A glutamate sits on a strand of the target, a SnoaL-like domain-containing protein from Flavobacteriaceae, offering its negative charge between a largely polar helix and a loop carrying lysine and aspartate. Against this surface lies a helical minibinder of 67 residues.

Target sequence: MTTQEVADKLVSLCREGKYPEAYGLYANDAVSIEMPGVPNEVTEGLDNILKGFEQWASMIEESHGGTVGDPVVAGNHFVVPMTSDVTFKDGRRVNMEELSMYQVEGGKIKKASFHYDPTTMF

Starting binder: LSEKIIEAIEFMIELVERVVENGEGIGSVYSEYFDYLKKSGMDNKTRRRLFGVLMRIMYIYQKLASQ

Predicted structure:
């Protein structure tokens, strides 16, 4: 798969709410990077990335919707703007806005980095 | 009333220990604690505050463990 094809597939799966399936686009040794200074800033390996997603999902009481923007592709990288409006189990309601950046190698996502204002989390 | 809160805190400590000492998943512990709080009979505000304490403890643990 080309970088454009990976980007289009990721966006398609995310728009359908098929988030576990989107991780099928990841290499097994992929790395995930959050904002500097947040807990688990760097997560190595797809198994650990999936555990992080499970933890994230377990904190959410209700999703009020979100958006998955069109991918912007440059070389072996692409960026997707995303929003998510959620209520956490502690009662906080947060509208998350982020740029999700991906590096593609050999038709698989090798690196994902997420860019957001970390103060919106707490 | 305060006895229910004390019991909830004691259970929270047990769950934290299971994560730290036994390697149990944080997501699994969140789900278990949420179910406990729902069955407790406590009001929604108190349950949300107690869950928030667990989230803050796990945030601190994860930050320390990543050093």
């Amino acid at each position: 798969m080309t970088t454009q094809e990976v980007a289009d597939k990721l966006v398609s799966l995310c728009r359908e709410g098929k988030y576990p399936e989107a991780y099928g686009l990841y290499a097994n040794d992929a790395v995930s990077i959050e904002m500097p200074g947040v807990p688990n800033e760097v997560t190595e390996g797809l198994d650990n990335i999936l555990k992080g997603f499970e933890q994230w999902a377990s904190m959410i009481e209700e999703s009020h919707g979100g958006t998955v923007g069109d991918p912007v592709v440059a070389g072996n990288h692409f960026v997707v703007p995303m929003t998510s409006d959620v209520t956490f189990k502690d009662g906080r309601r947060v509208n998350m806005e982020e740029l999700s950046m991906y590096q593609v190698e050999g038709g698989k996502i090798k690196k994902a980095s997420f860019h957001y204002d970390p103060t919106t989390m707490f | 009333l305060s006895e229910k809160i004390i019991e909830a805190i004691e259970f929270m400590i047990e769950l934290v220990e299971r994560v730290v000492e036994n390697g149990e998943g944080i997501g699994s512990v969140y789900s278990e604690y949420f179910d406990y709080l729902k069955k407790s009979g406590m009001d929604n505000k108190t349950r949300r505050r107690l869950f928030g304490v667990l989230m803050r403890i796990m945030y601190i643990y994860q930050k320390l463990a990543s050093q």

The structures here are modeled, so read every effect on binding as a prediction, not a measurement.

At the start, the binder's second helix lays I26, Y30 and F34 across the target's Q55, S58, M59, E61 and K89. Its third helix contributes R48, which pairs with that glutamate, E61, along with F51, M55, Y59 and Q62. Each variant is built from and compared with the best design so far, called the parent.

## Variant 1: positions 26 and 34

The binder's second helix takes I to H at position 26 and F to N at position 34. I26 rests against the target's Q55, and F34 against its E61 and K89.

The calculation strongly disfavors the pair, and no reliable bound arrangement emerges. Both mutations replace hydrophobic side chains with polar ones, which probably cover the carbon stems of those target residues less well.

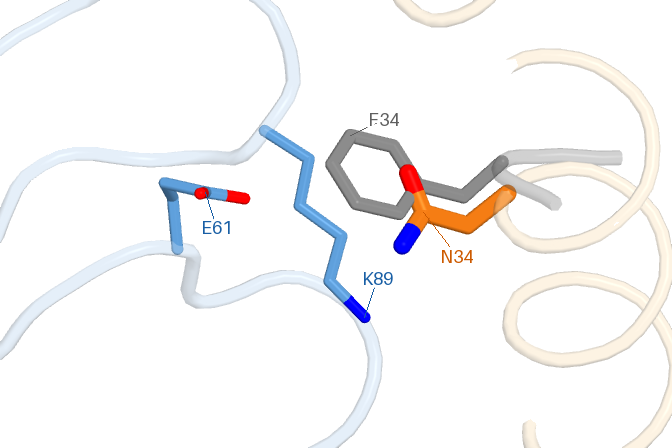
F to N at position 34 beside target E61 and K89, with the old side chain gray, the new one orange and target residues blue. In every panel, a dashed line is a polar contact in that particular model; the discussion ignores those that don't recur across predictions.

## Variant 2: positions 27 and 48

Next come G to A at position 27 and R to H at position 48. G27 grazes the target's Q55 and S58, while R48 forms a salt bridge with its E61 and lies against D90 and G91.

This variant is heavily disfavored and cannot be placed with confidence. Histidine is shorter than arginine and mostly neutral, so a lost salt bridge is a plausible cause.

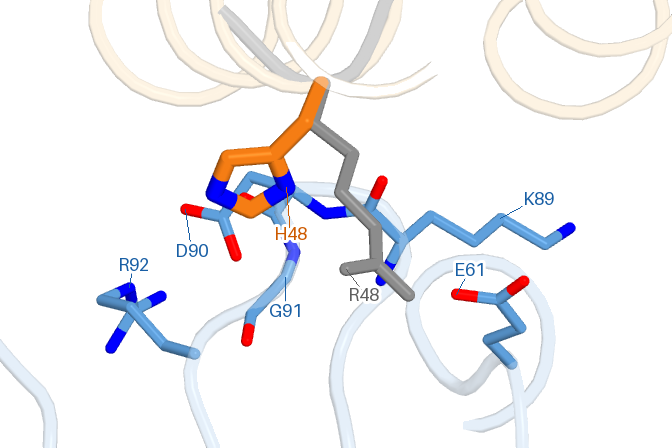
R to H at position 48, overlaid on the parent's pose near target E61, D90 and G91.

## Variant 3: positions 25 and 27

G to E at position 25 joins G to A at position 27. G25, in a binder loop, has no lasting contact, and G27 only brushes the target's Q55 and S58.

The calculation favors this variant, which becomes the parent. E25 forms a salt bridge with the target's K51, and A27 lightly meets E54, Q55 and S58, though the binder's F51 loses touch with D90. The charge pair may explain the gain, and replacing glycines may also steady the backbone. Since alanine is acceptable here, H48 looks like the problem in variant 2.

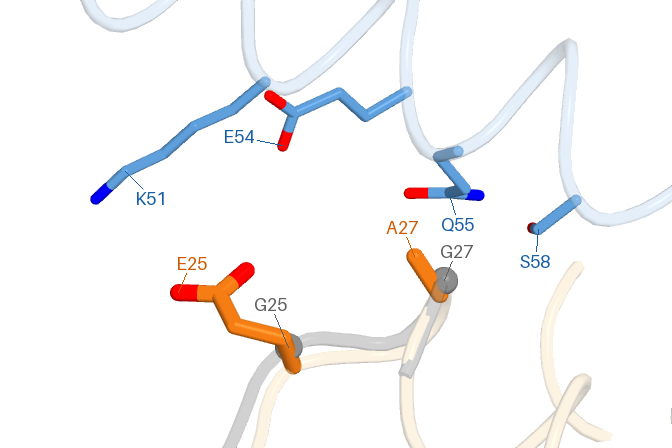
G to E at position 25 and G to A at position 27, with target K51, E54, Q55 and S58.

## Variant 4: positions 25 and 52

The mutations are E to D at position 25 and G to L at position 52. E25 pairs with the target's K51, and G52 just reaches its D90.

The result is strongly disfavored, with no dependable pose. Aspartate keeps the charge but may fall short of the lysine, while leucine may crowd the target's loop.

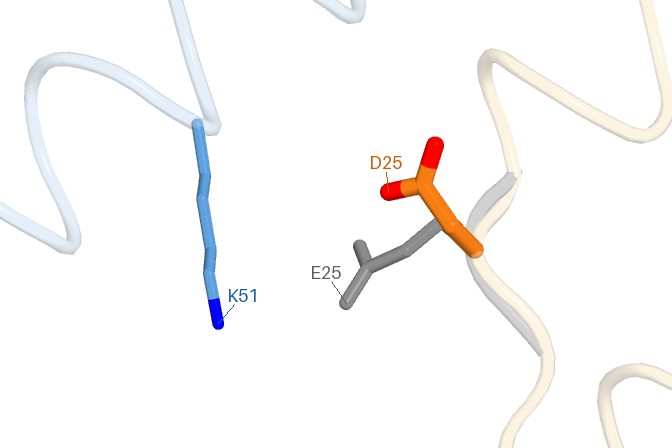
E to D at position 25, overlaid on the parent's pose near target K51.

## Variant 5: positions 26, 48 and 51

This variant combines I to V at position 26, R to V at position 48 and F to Y at position 51. On the target, I26 touches Q55, R48 bridges to E61, and F51 leans on K89.

It is disfavored by a wide margin, and its placement is uncertain. Valine has neither the charge nor the reach of arginine, a likely cost, though the subtler mutations could contribute.

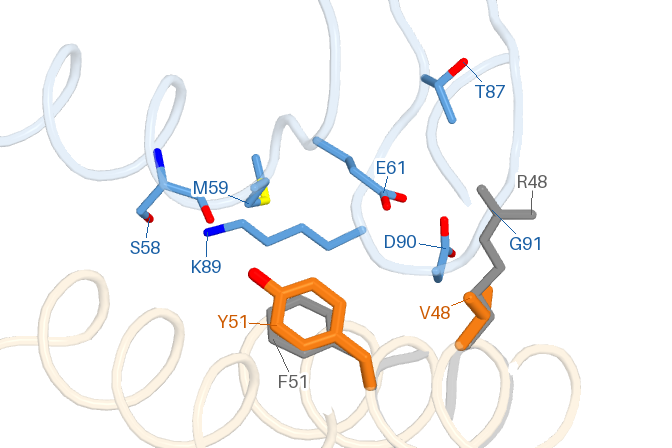
R to V at position 48 and F to Y at position 51, overlaid on the parent's pose near target E61, K89 and D90.

## Variant 6: positions 25, 48 and 52

Here the binder takes E to S at position 25, R to N at position 48 and G to A at position 52. E25 and R48 pair with the target's K51 and E61, and G52 skims its D90.

The calculation sharply disfavors the set and finds no convincing complex. Serine and asparagine can form hydrogen bonds, but such short, neutral groups are probably poor substitutes for charged partners.

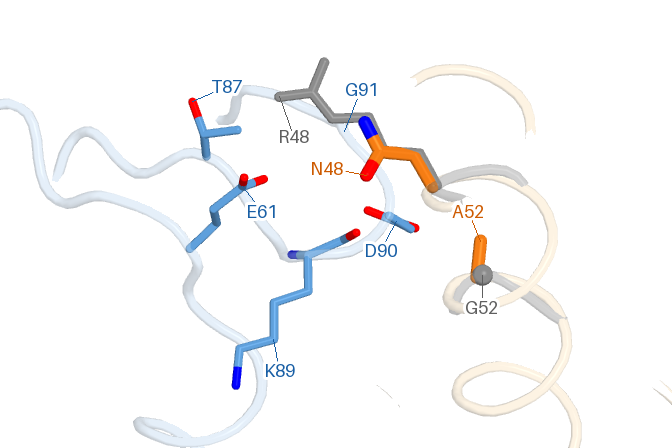
R to N at position 48 and G to A at position 52, overlaid on the parent's pose near target E61, D90 and G91.

## Variant 7: positions 34 and 59

Two aromatics change: F to Y at position 34 and Y to D at position 59. F34 lies against the target's E61 and K89, and Y59 against its P39 and F122.

This combination is favored and carries forward. Y34 keeps the K89 contact and adds a hydrogen bond to E61, a plausible source of the gain. D59 still meets P39 and F122, while the binder's Q62 gains a hydrogen bond to the target's N40 and the binder's K63 settles against P39. Either mutation could be responsible.

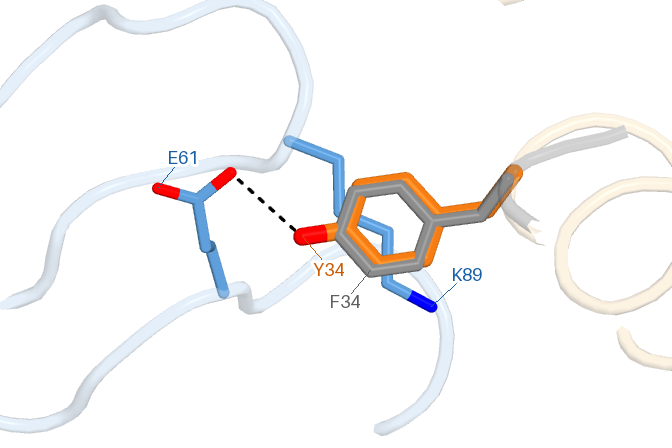
F to Y at position 34, with target E61 and K89.

## Variant 8: positions 10, 31 and 48

E to K at position 10 comes with S to D at position 31 and R to H at position 48. E10, in the first helix, has no stable contact. S31 grazes the target's S58, and R48 pairs with its E61.

Strongly disfavored by the calculation, this variant has no trustworthy pose. H48 is again the natural suspect, which leaves the other mutations hard to judge.

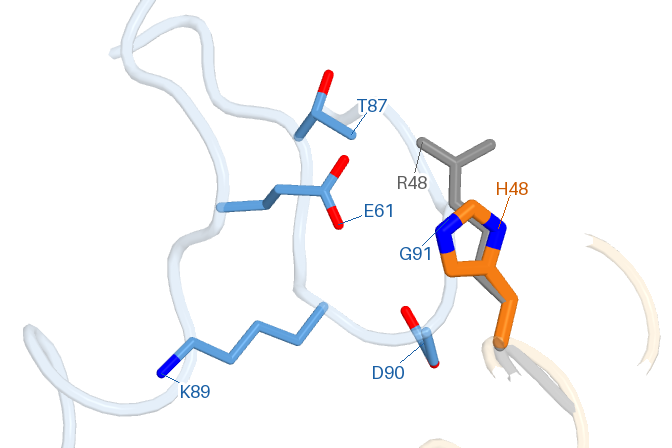
R to H at position 48, overlaid on the parent's pose near target E61, K89 and D90.

## Variant 9: positions 48 and 62

The third helix takes R to Y at position 48 and Q to E at position 62. R48 bridges to the target's E61, while Q62 hydrogen bonds to its N40 and Q55.

The calculation heavily disfavors the pair and leaves the pose unresolved. Tyrosine lacks a positive charge, and glutamate cannot donate hydrogen bonds as glutamine does, so both ends of the helix may suffer.

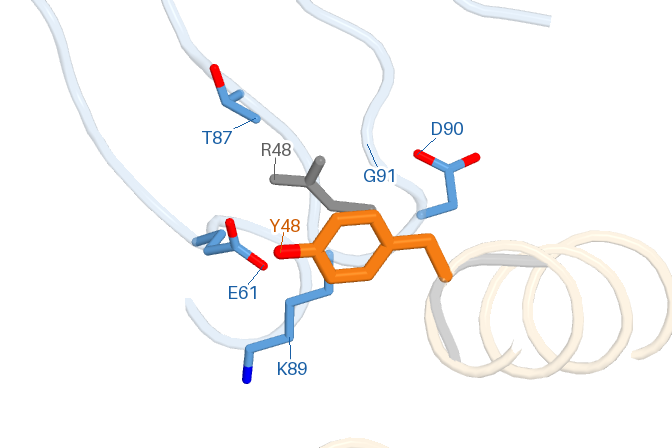
R to Y at position 48, overlaid on the parent's pose near target E61, D90 and G91.

## Variant 10: positions 25, 51 and 52

The mutations are E to Q at position 25, F to Q at position 51 and G to H at position 52. The old residues meet the target's K51, K89 and, faintly, D90, respectively.

This set is strongly disfavored, and no reliable complex appears even with R48 intact. A lost charge, a lost ring and added bulk beside D90 are all possible causes.

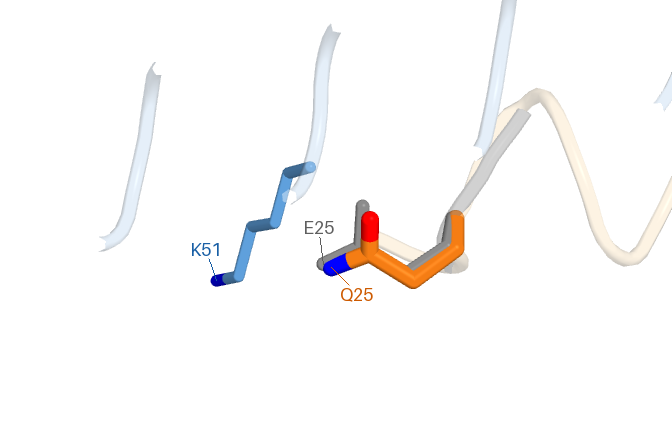
E to Q at position 25, overlaid on the parent's pose near target K51.

## Variant 11: positions 48, 49 and 59

R to H at position 48 accompanies R to K at position 49 and D to Y at position 59. R48 pairs with the target's E61, R49 has no regular partner, and D59 touches the target's P39 and F122.

The calculation disfavors this by a large margin. The binder shifts: H48 merely brushes D90, Y59 skims G37 and P39, K49 stays unengaged, and Q62 lets go of N40. Losing the E61 salt bridge may loosen the whole interface.

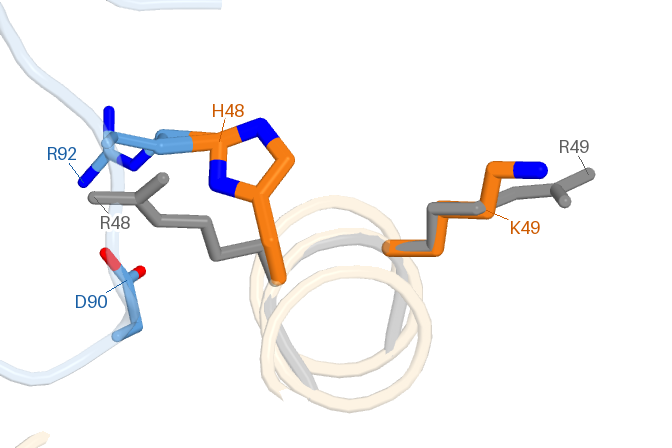
R to H at position 48 and R to K at position 49 near target D90 and R92, with the parent overlaid on the new pose.

## Variant 12: positions 25, 26 and 48

This variant has E to D at position 25, I to F at position 26 and R to W at position 48. The parent's residues engage the target's K51, Q55 and E61, respectively.

It is heavily disfavored, without a credible pose. Tryptophan's bulk probably cannot replace arginine's charge, though the shorter acid or the larger residue at 26 may also hurt.

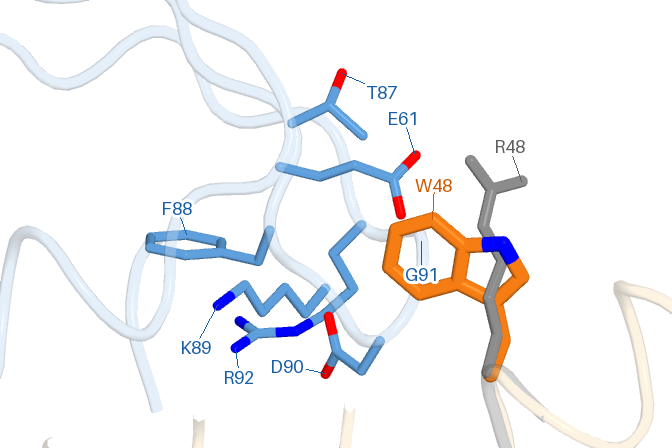
R to W at position 48, overlaid on the parent's pose near target E61, D90 and G91.

## Variant 13: positions 26, 27 and 51

I to T at position 26 joins A to Y at position 27 and F to N at position 51. In the parent, these residues rest on the target's Q55, E54 and K89, respectively.

The calculation strongly disfavors the trio. Yet T26 hydrogen bonds to Q55, Y27 covers E54 and Q55, and N51 still meets K89. Elsewhere, the binder's Y34 and M55 gain packing, while its D59 and K63 leave the target's P39. These contacts do not readily explain so large a drop.

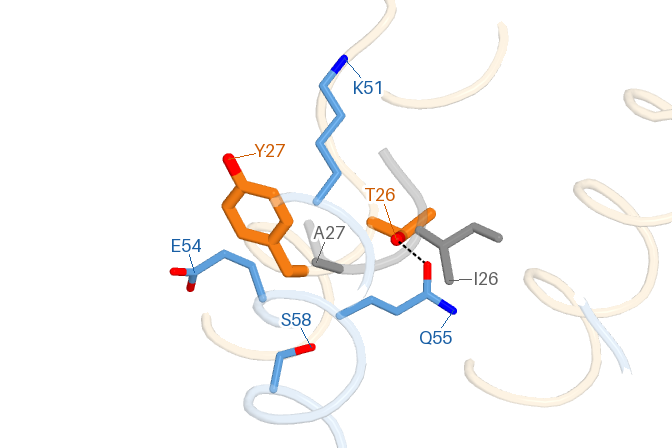
I to T at position 26 and A to Y at position 27, with target K51, E54, Q55 and S58.

## Variant 14: positions 5, 31 and 59

Each helix takes a mutation: I to V at position 5, S to D at position 31 and D to Y at position 59. I5 has no lasting contact, S31 grazes the target's S58, and D59 lies on its P39 and F122.

Favored by the calculation, this becomes the parent. D31 forms a salt bridge with the target's K89, Y59 sits against P39 and F122, and V5 stays out of the interface. The binder's Y34 adds packing against E61, while Q62 loses N40. The new charge pair is a likely contributor, though it is not tested alone.

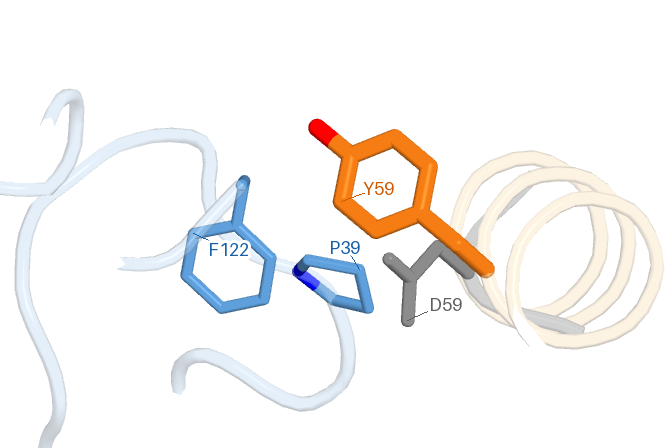
D to Y at position 59, with target P39 and F122.

## Variant 15: positions 34 and 63

The mutations are Y to F at position 34 and K to G at position 63. In this parent, Y34 hydrogen bonds to the target's E61, and K63 to the backbone of its G37.

The pair is strongly disfavored. F34 still lies against E61 and K89 but cannot make the hydrogen bond, and G63 only brushes P39. Those missing bonds may account for the drop, and glycine may also fray the helix end.

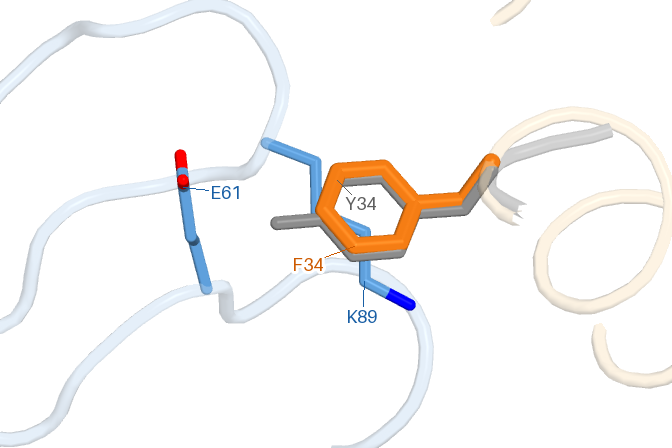
Y to F at position 34, with target E61 and K89.

## Variant 16: positions 25 and 48

E to M at position 25 and R to D at position 48 replace the partners of the target's K51 and E61.

The calculation heavily disfavors the variant and cannot place it reliably. Methionine offers the lysine no charge, and D48 would probably repel the target's E61 and D90.

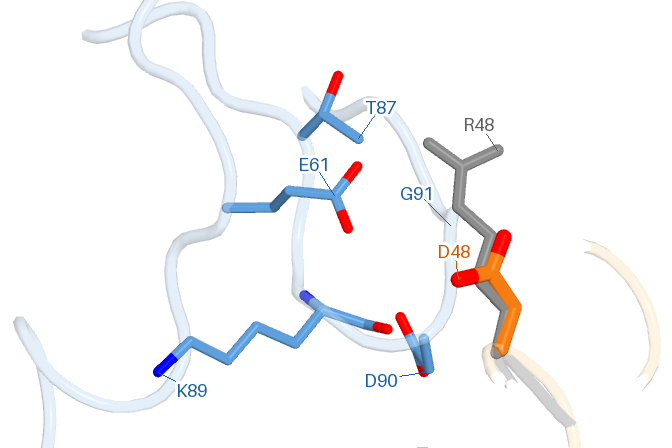
R to D at position 48, overlaid on the parent's pose near target E61, D90 and G91.

## What this target wants

The best design is variant 14, which the calculation strongly favors over the start. It carries V5, E25, A27, D31 and Y34, with position 59 back at its original tyrosine.

Final binder: LSEKVIEAIEFMIELVERVVENGEEIASVYDEYYDYLKKSGMDNKTRRRLFGVLMRIMYIYQKLASQ

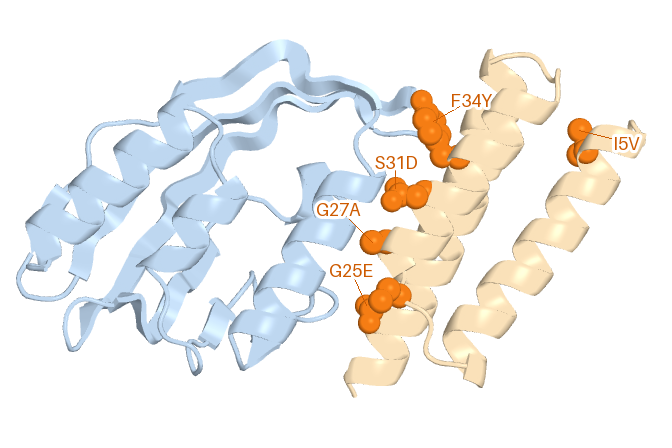
The final complex, with the target pale blue, the binder pale orange and side chains that differ from the start as orange spheres.

The predictions favor a binder that answers the target's charges: R48 opposite E61, E25 opposite K51 and D31 opposite K89. Every variant replacing R48 or E25 is strongly disfavored, although each also carries other mutations. Tyrosine at binder position 34 appears to suit the site by covering K89 while hydrogen bonding to E61.

Around these, the favored designs keep hydrophobic or aromatic packing from the binder's I26, Y30, F51 and M55, though Y30 and M55 are never varied. They also keep the hydrogen bond donors Q62 and K63, which in the final model reach the target's Q55 and the backbone of G37. Position 59 seems more forgiving, since both tyrosine and aspartate appear in favored variants.

The predictions argue against shortening, neutralizing or reversing the charged side chains at 25 and 48, putting polar residues at 26 or 51, and adding bulk at 27 or 52, where the favored designs keep alanine and glycine.